The target was a DUF7770 domain-containing protein with the sequence: MSFNPVHFVPASEKASMLALPVRSILAVGHRQKADTNHWCLYLSTPQNTSVRIDCQPSYSVPSTVLPGGSKANVVISRLNCPVSMEAEKSFDLAVKPNLTAADVYNTIIEHNRHKYEFDSEGVGCRCWTSGQLDFLLQQQILTNASEVAAVKEGILKLWPAGTPLALDQGAYYQ

The starting binder was a nanobody (VHH), numbered sequentially along its chain: DVQLVESGGGLVQPGGSLRLSCAASESTFSQGIMAWYRQGPGEQRELVAVILDSGTAFDADSVKGRFTISRDNAKNMVYLLMSNLRPEDTAVYYCNRYGSEPWGQGTQVTVSS

Predicted complex (target, then binder):
């Protein structure tokens, strides 16, 4: 049995989520109890709602590349808010016209960007997020290279203080 | 020690306007993602508006189109412009970093004829 890393929350809303128009993408750093931030992407959807794409360690599904690590879950959630309450730092990213959540999701899946692993400390989300920004720019879903560069620079900081934080590392498998 | 001081509340008639102010003692606190909340008599605290550090703003459905959150990072200030006020907007209004505690003292807004 192969592991399926992608999970829709709620699963019953997958089709309706994917049909939503996306007006922008936010890259968001969140407060955590450790001295780090968790980063993920929010697809801004109408009426101050969002679809969040969040790469998290599974902890329970062993890695195949990184010693002692775990395979990622890519959790795609329908939110009735623009960003979660734990959001600490955000960057707005301009998108191509007529973008849907399906366009983003399908592009990620078709290029195996969801097949990712965290290290034994459960870190790697900042690397994944930074990599997705470069990838989505290359795919012309994101349209402003200066905005992507600013986010990647922001990901190298611990928010809210803005002090330097070396990039974590993760790996793709297969 | 970060302090947030809300001000600008008062008594106003229905249809009136007020501008609430939130002063922060430290710029890094006020330059983050900031929010206004309110708590009416016998009610749970509810989110009213959020402003991202980019300046992009969102309001809650209960106040849609009537309240505008804004910021002035040079002055370490966050504002809430309330227009077309209704009696149900009567509450203590609080400013804070989005999702954070503890809360300040707040500022009372009372909408009554």
């Amino acid at each position: 049995m192969s592991f399926n890393p992608v999970h829709f929350v709620p699963a019953s809303e997958k089709a309706s989520m994917l049909a939503l128009p996306v007006r922008s993408i936010l890259a968001v750093g969140h407060r955590q109890k450790a001295d780090t931030n968790h980063w993920c992407l929010y697809l801004s959807t109408p009426q101050n709602t969002s679809v969040r794409i969040d790469c998290q360690p599974s902890y329970s599904v062993p890695s195949t590349v990184l010693p002692g690590g775990s395979k990622a879950n890519v959790v795609i959630s329908r939110l009735n808010c623009p960003v979660s309450m734990e959001a600490e730092k955000s960057f707005d990213l301009a998108v191509k016209p007529n973008l849907t959540a399906a366009d983003v999701y399908n592009t990620i899946i078709e290029h195996n960007r969801h097949k990712y692993e965290f290290d034994s400390e459960g870190v790697g989300c900042r690397c994944w997020t930074s990599g997705q920004l470069d990838f989505l720019l290359q795919q012309q879903i994101l349209t402003n290279a200066s905005e992507v560069a600013a986010v990647k620079e922001g990901i190298l900081k611990l928010w809210p203080a803005g002090t330097p934080l070396a990039l974590d590392q993760g790996a793709y498998y297969q | 020690d970060v302090q947030l001081v809300e001000s600008g509340g008062g008594l106003v008639q229905p249809g009136g306007s007020l501008r609430l102010s939130c002063a922060a003692s430290e710029s890094t606190f006020s330059q983050g993602i900031m929010a206004w909340y309110r708590q009416g008599p016998g009610e749970q605290r509810e989110l009213v508006a959020v402003i991202l550090d980019s300046g992009t703003a969102f309001d809650a459905d209960s106040v849609k189109g009537r309240f505008t959150i804004s910021r002035d990072n040079a002055k370490n200030m966050v504002y809430l412009l309330m227009s077309n006020l209704r009696p149900e907007d009567t509450a203590v209004y609080y400013c804070n970093r989005y999702g954070s505690e503890p809360w300040g003292q707040g500022t009372q807004v009372t909408v009554s004829s």

All structures and effects on binding were computed rather than measured, with each outcome judged from the interface of a predicted complex.

For the first candidate, Phe58Leu+Tyr98Leu, the prediction was much weaker binding than for the starting design. Binder Phe58 had rested against target Asn48 and Pro82. Binder Tyr98 had covered target Val83, Ser84 and Met85, hydrogen-bonding to the Val83 backbone and, through its own backbone, to target Arg31. With both leucines, no reliable complex emerged. Lost aromatic surface was a plausible cause, although the two effects could not be separated.

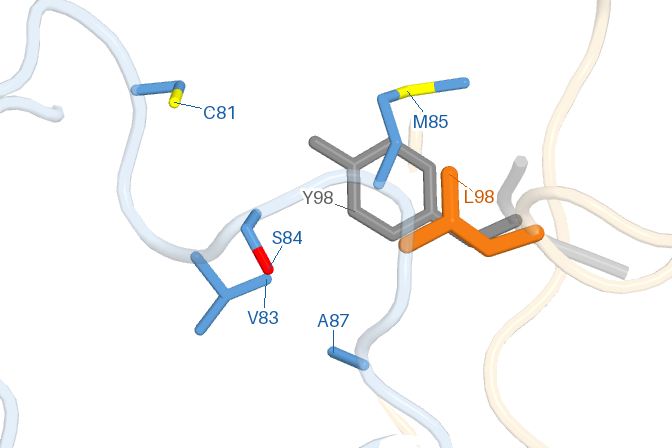
Tyr98Leu, with the old side chain in gray, the new one in orange and target Val83, Ser84 and Met85 in blue. These views use one predicted model apiece and draw its polar contacts as dashes; the discussion ignores those that don't recur across predictions.

Asp53His+Asp59Lys, applied to the starting design, was predicted to yield a far looser binder. Binder Asp53 had formed a salt bridge with target Lys89 and hydrogen bonds with target Ser90, while the backbone of binder Asp59 had bonded to target Asn48. The candidate could not be placed with confidence, perhaps because histidine fitted poorly against the target strand or because two negative charges were removed together.

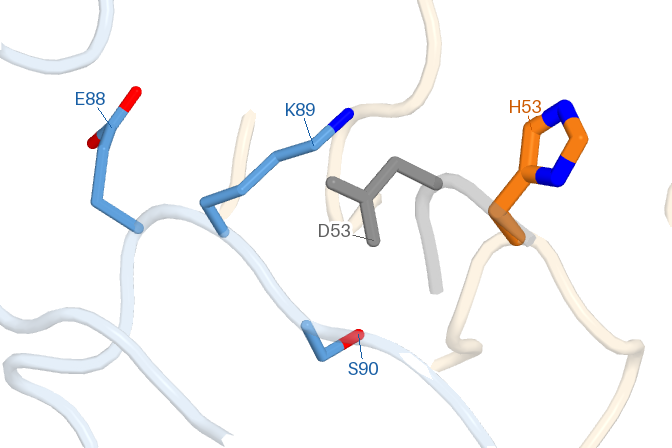
Asp53His beside target Glu88, Lys89 and Ser90.

There was reason to expect that Ser54Tyr+Asp59Val made binding much weaker. The small hydroxyl side chain of binder Ser54 had hydrogen-bonded to target Asp92. No dependable binding mode remained. Tyrosine may have been too bulky there, though valine at binder position 59 could also have disturbed the backbone bond to target Asn48.

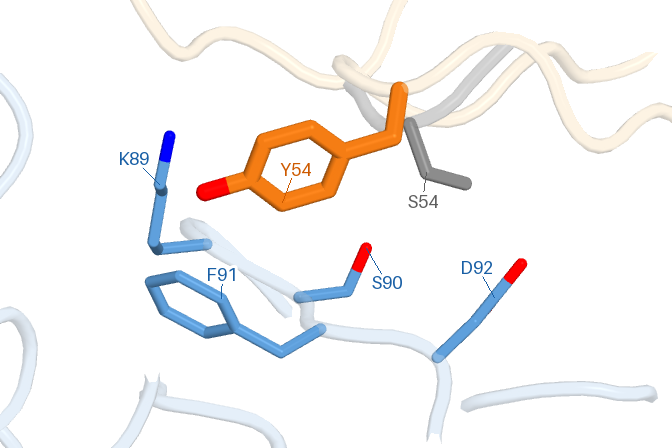
Ser54Tyr, laid onto the earlier design's pose, near target Lys89, Ser90, Phe91 and Asp92.

In this binder, Leu52Tyr+Asp53His sharply reduced predicted binding. Binder Leu52 had made a hydrophobic contact with target Leu26, next to the polar bonds from binder Asp53 to target Lys89 and Ser90. Two adjacent rings may have crowded this part of CDR2, but the modelled complex was too uncertain to show it.

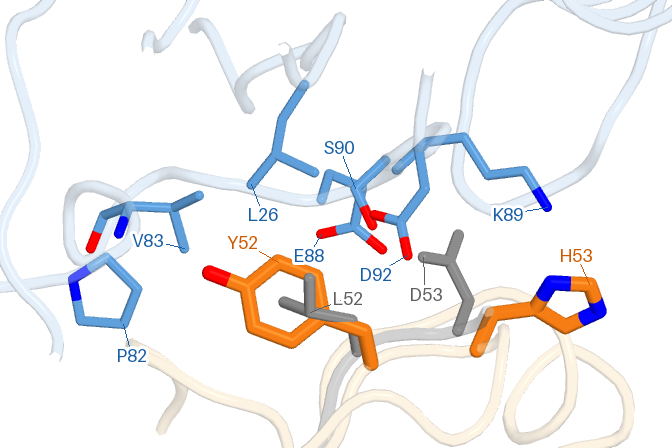
Leu52Tyr+Asp53His, superimposed on the earlier design's pose, with target Leu26, Lys89, Ser90 and Asp92.

The variant Ser54Gly+Gly99Arg showed a large loss of predicted affinity. It removed the hydroxyl that had bonded to target Asp92 and put a long, positive side chain where binder Gly99 had only grazed target Arg31 and Met85. No convincing pose was found. The missing bond, crowding or repulsion from target Arg31 could each have contributed.

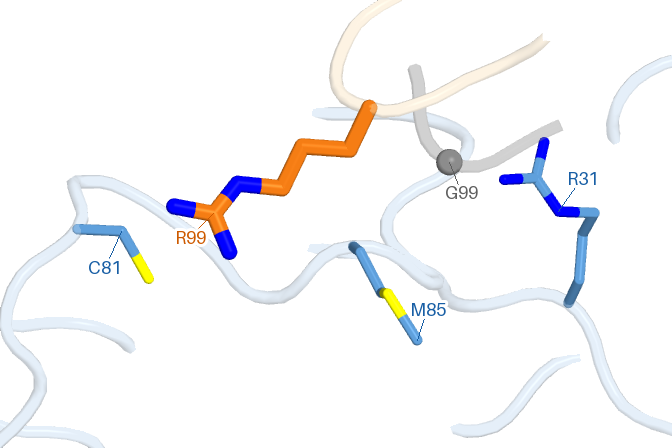
Gly99Arg near target Arg31, Cys81 and Met85.

The computed binding call for Leu52Arg was a loss. Arginine kept the contact with target Leu26 and added a salt bridge to target Asp92. Elsewhere, binder Ser100 gained a hydrogen bond to target Arg31, and binder Asp59 lost its bond to target Asn48. The new polar contacts may not have repaid the cost of partly burying a charge beside a hydrophobic residue. The starting design remained the current lead.

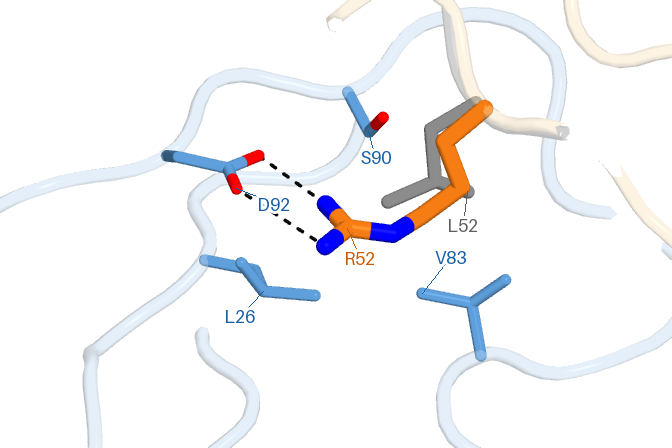
Leu52Arg among target Leu26, Val83, Ser90 and Asp92.

For Phe58Trp, the prediction was stronger binding. Tryptophan lay against target Asn48 and Pro82, as phenylalanine had. Aromatic rings pack well on proline, and the larger indole probably covered this loop surface more fully. The gain came despite the loss of contacts between binder Leu52 and target Leu26 and between binder Asp59 and target Asn48. This candidate became the current lead.

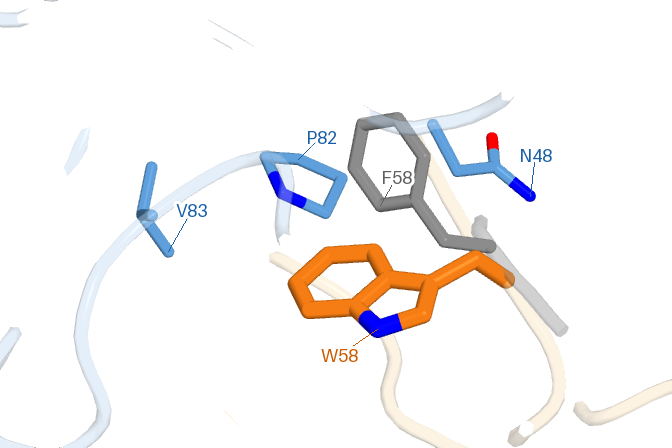
Phe58Trp with target Asn48, Pro82 and Val83.

Thr56Lys+Tyr98Val, applied to the current lead, was expected to yield a much looser binder. Binder Thr56 had only brushed target Asp92 in that model, whereas binder Tyr98 had spanned target Val83 to Met85 and bonded to the Val83 backbone. The candidate had no well-defined pose. Valine lacks the reach and hydroxyl of tyrosine, which offered a likely explanation without excluding an effect of the lysine.

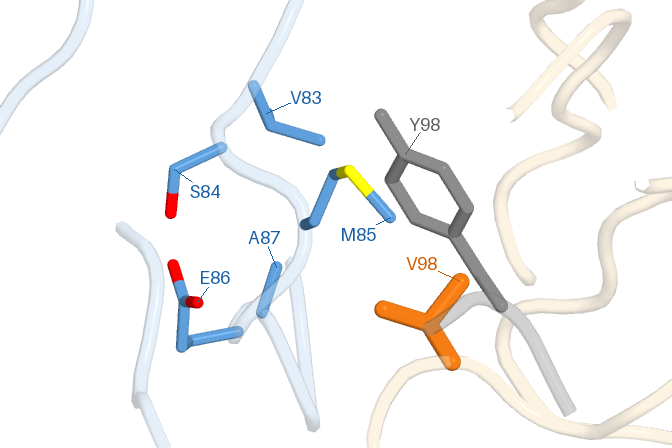
Tyr98Val beside target residues Val83 to Ala87.

There was reason to expect that Asp53Gln+Ser100Thr made binding stronger. Binder Gln53 gave up the salt bridge to target Lys89 and the bond to the target Ser90 side chain, but lay along Lys89 and hydrogen-bonded to the backbones of target Glu88 and Ser90. The longer, neutral amide seemed well suited to this strand. Binder Thr100 packed against target Arg31, where serine had made no lasting contact. Binder Leu52 also reached target Ser90, and binder Trp58 reached target Val83. Neither substitution could be credited alone, and both joined Phe58Trp in the current lead.

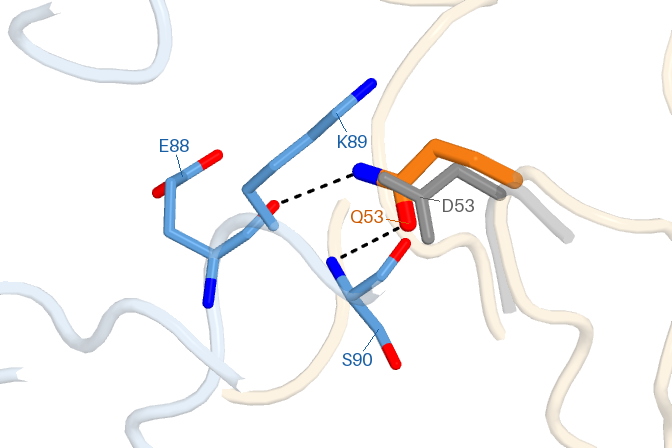
Asp53Gln alongside target Glu88, Lys89 and Ser90.

In this binder, Gln53Thr+Trp58Phe greatly reduced modelled binding. Threonine kept the contact with target Lys89 and the bond to the target Ser90 backbone, but not the bond to target Glu88. Phenylalanine did not reach target Val83, and binder Leu52 parted from target Ser90. Both smaller side chains appeared to fall short of contacts made by their predecessors.

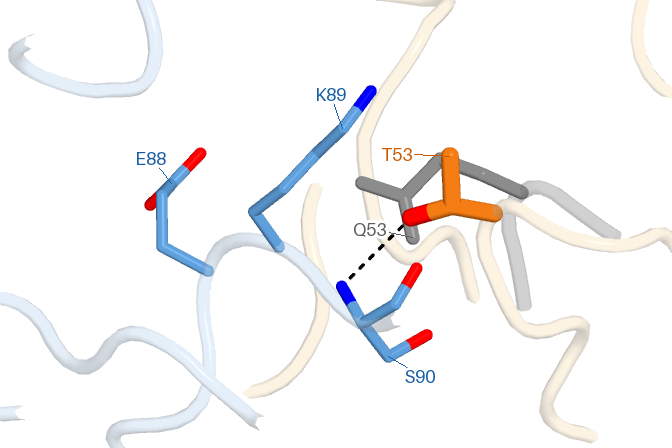
Gln53Thr with target Glu88, Lys89 and Ser90.

The variant Leu52Glu+Thr100Val showed a steep fall in predicted affinity. Binder Leu52 had rested on target Leu26 and Ser90, and binder Thr100 on target Arg31, but the new complex could not be modelled reliably. A carboxylate near hydrophobic Leu26 and acidic Asp92 of the target was plausibly unfavorable, although losing the threonine hydroxyl may also have mattered.

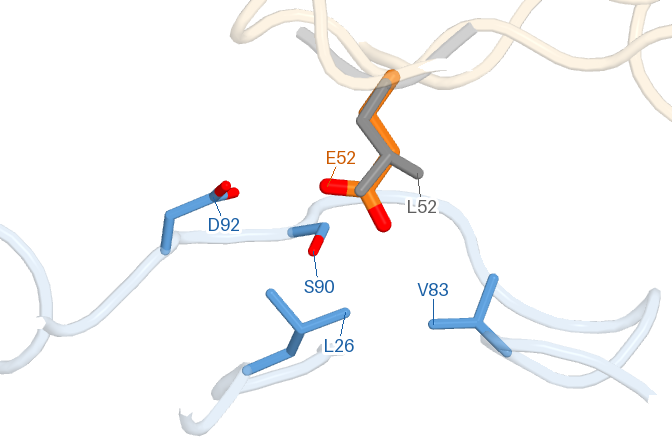
Leu52Glu, laid onto the earlier design's pose, among target Leu26, Val83, Ser90 and Asp92.

The computed binding call for Ile33Leu was a large loss. Binder Ile33, in CDR1, had nestled against target Ala87, Glu88 and Lys89, whereas leucine only skimmed them. Binder Leu52, Trp58 and Thr100 also lost their respective contacts with target Ser90, Val83 and Arg31. Because the two side chains are isomers, the result suggested that the β-branched shape of isoleucine helped seat the whole interface.

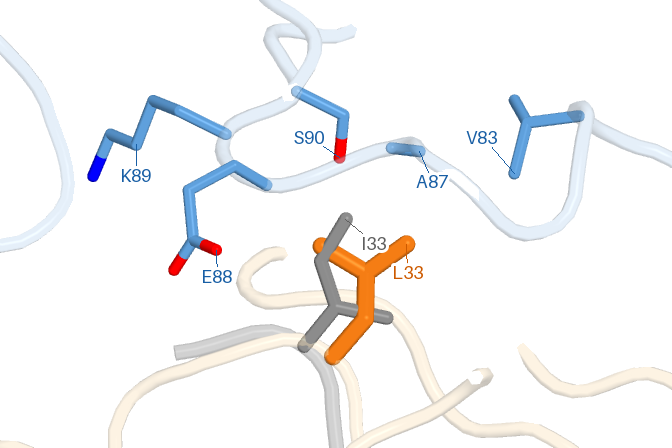
Ile33Leu near target Val83, Ala87, Glu88, Lys89 and Ser90.

For Thr100Trp, the prediction was much weaker binding. Tryptophan retained the contact with target Arg31, extended to target Glu88 and Pro160, and hydrogen-bonded to Glu88. Binder Gln53 gained a bond to target Ser90, while binder Leu52 lost its packing there. These mostly added contacts did not explain the outcome.

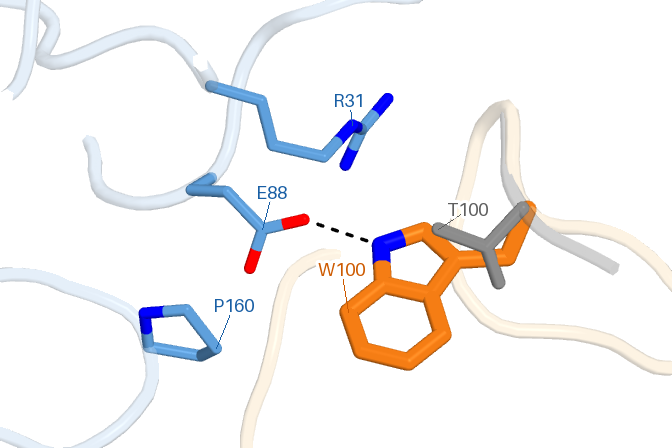
Thr100Trp with target Arg31, Glu88 and Pro160.

Gln53Asp+Trp58Phe, applied to the current lead, was predicted to yield a far looser binder. Restoring these starting residues recovered the salt bridge to target Lys89 and the bond to the target Ser90 side chain. It forfeited the bond to the target Glu88 backbone, the ring contact with target Val83 and the packing of binder Leu52 on target Ser90. Binder Thr100 was still present, so it could not sustain the improvement by itself.

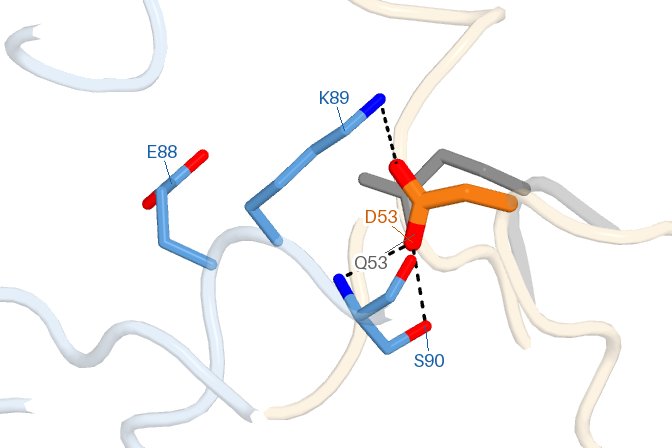
Gln53Asp beside target Glu88, Lys89 and Ser90.

There was reason to expect that Tyr98Thr made binding much weaker. Without the ring that had covered target Val83, Ser84 and Met85, no trustworthy pose remained. Threonine has a hydroxyl but was probably too short to reach the Val83 backbone. This single substitution isolated the importance of binder Tyr98, in agreement with the paired substitutions that had placed leucine or valine there.

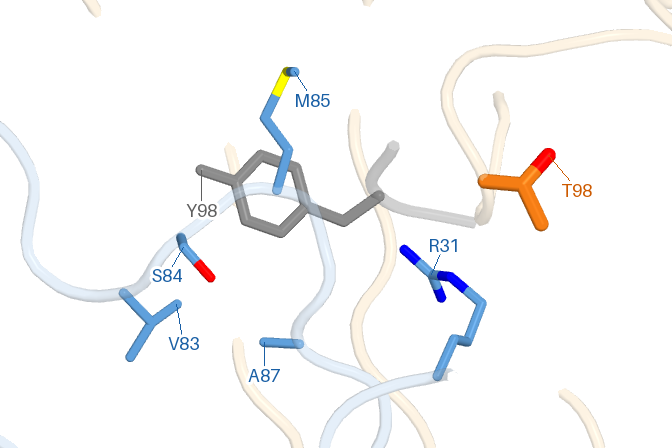
Tyr98Thr, superimposed on the earlier design's pose, with target Arg31, Val83, Ser84 and Met85.

In this binder, Asp59Gly reduced predicted binding. Aspartate and glycine both made only marginal contact with target Asn48, so the interface offered no explanation. Glycine may have made the backbone next to binder Trp58 more flexible.

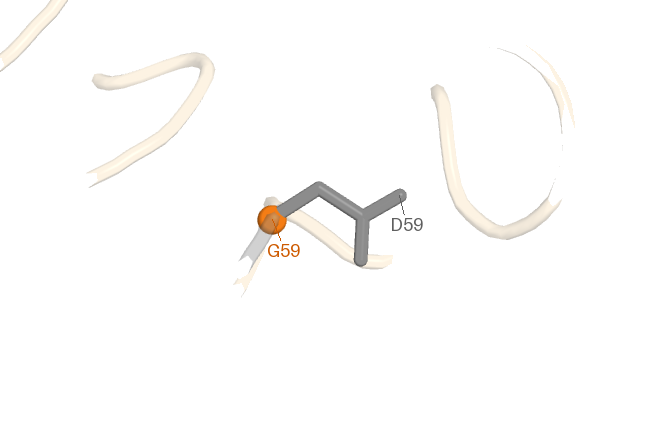
Asp59Gly, with no target residue close enough to be drawn.

The variant Arg97Tyr showed a large drop in predicted affinity. Binder Arg97 had formed a salt bridge with target Glu88, whereas the neutral tyrosine found no stable partner. Binder Gln53 gained a bond to target Ser90, but binder Ile33, Leu52 and Ser54 lost their respective contacts with target Lys89, Ser90 and Asp92. The charge pair may therefore have helped align the nanobody along this strand.

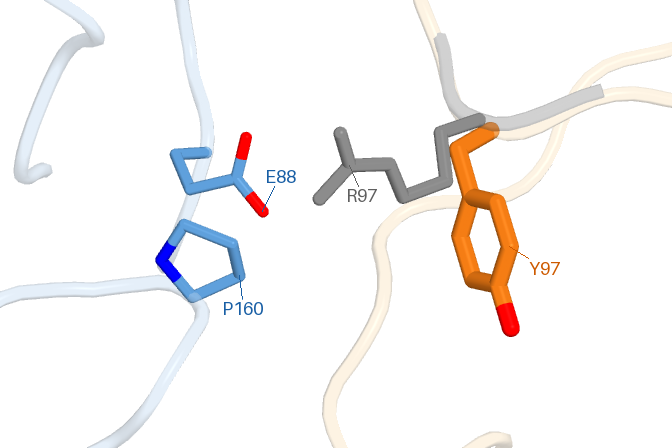
Arg97Tyr near target Glu88 and Pro160.

The best design overall carried Asp53Gln+Phe58Trp+Ser100Thr. It had a confidently modelled interface and was predicted to bind far better than the starting nanobody. Its sequence was: DVQLVESGGGLVQPGGSLRLSCAASESTFSQGIMAWYRQGPGEQRELVAVILQSGTAWDADSVKGRFTISRDNAKNMVYLLMSNLRPEDTAVYYCNRYGTEPWGQGTQVTVSS

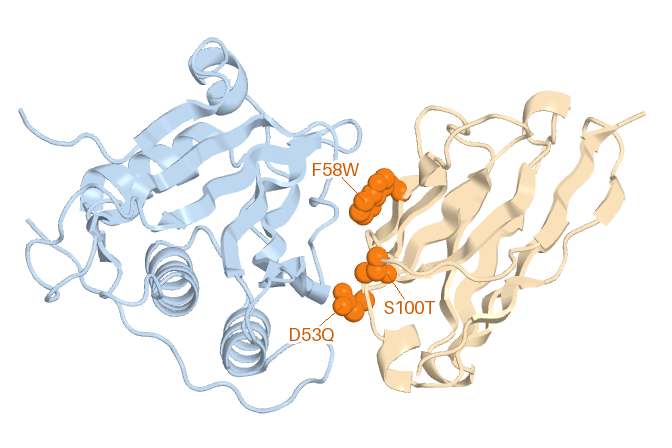
The whole final complex, with the target in pale blue, the binder in pale orange and the side chains changed by Asp53Gln+Phe58Trp+Ser100Thr as orange spheres.

Taken together, the predictions favored a binder that engaged both the target strand from Glu88 to Asp92 and the loop before it. Along the strand, they favored β-branched Ile33 for packing, the long amide of Gln53 for backbone hydrogen bonds and positive Arg97 opposite target Glu88. Hydrophobic binder Leu52 met target Leu26 and Ser90, and the small hydroxyl residues Ser54 and Thr56, never varied alone, bonded to target Asp92. On the loop they favored large aromatics, with binder Trp58 over target Pro82, Val83 and nearby Asn48, and binder Tyr98 over target Val83 to Met85. Compact binder Thr100 suited the space beside target Arg31.

On the binder, the predictions argued against shrinking Tyr98, replacing Arg97 with tyrosine, or introducing leucine at 33, a charge at 52, glycine at 59 or tryptophan at 100. Histidine or a shorter side chain at 53 and leucine at 58 were also disfavored, though only in combination with other substitutions. Added salt bridges or contacts did not in themselves improve predicted binding.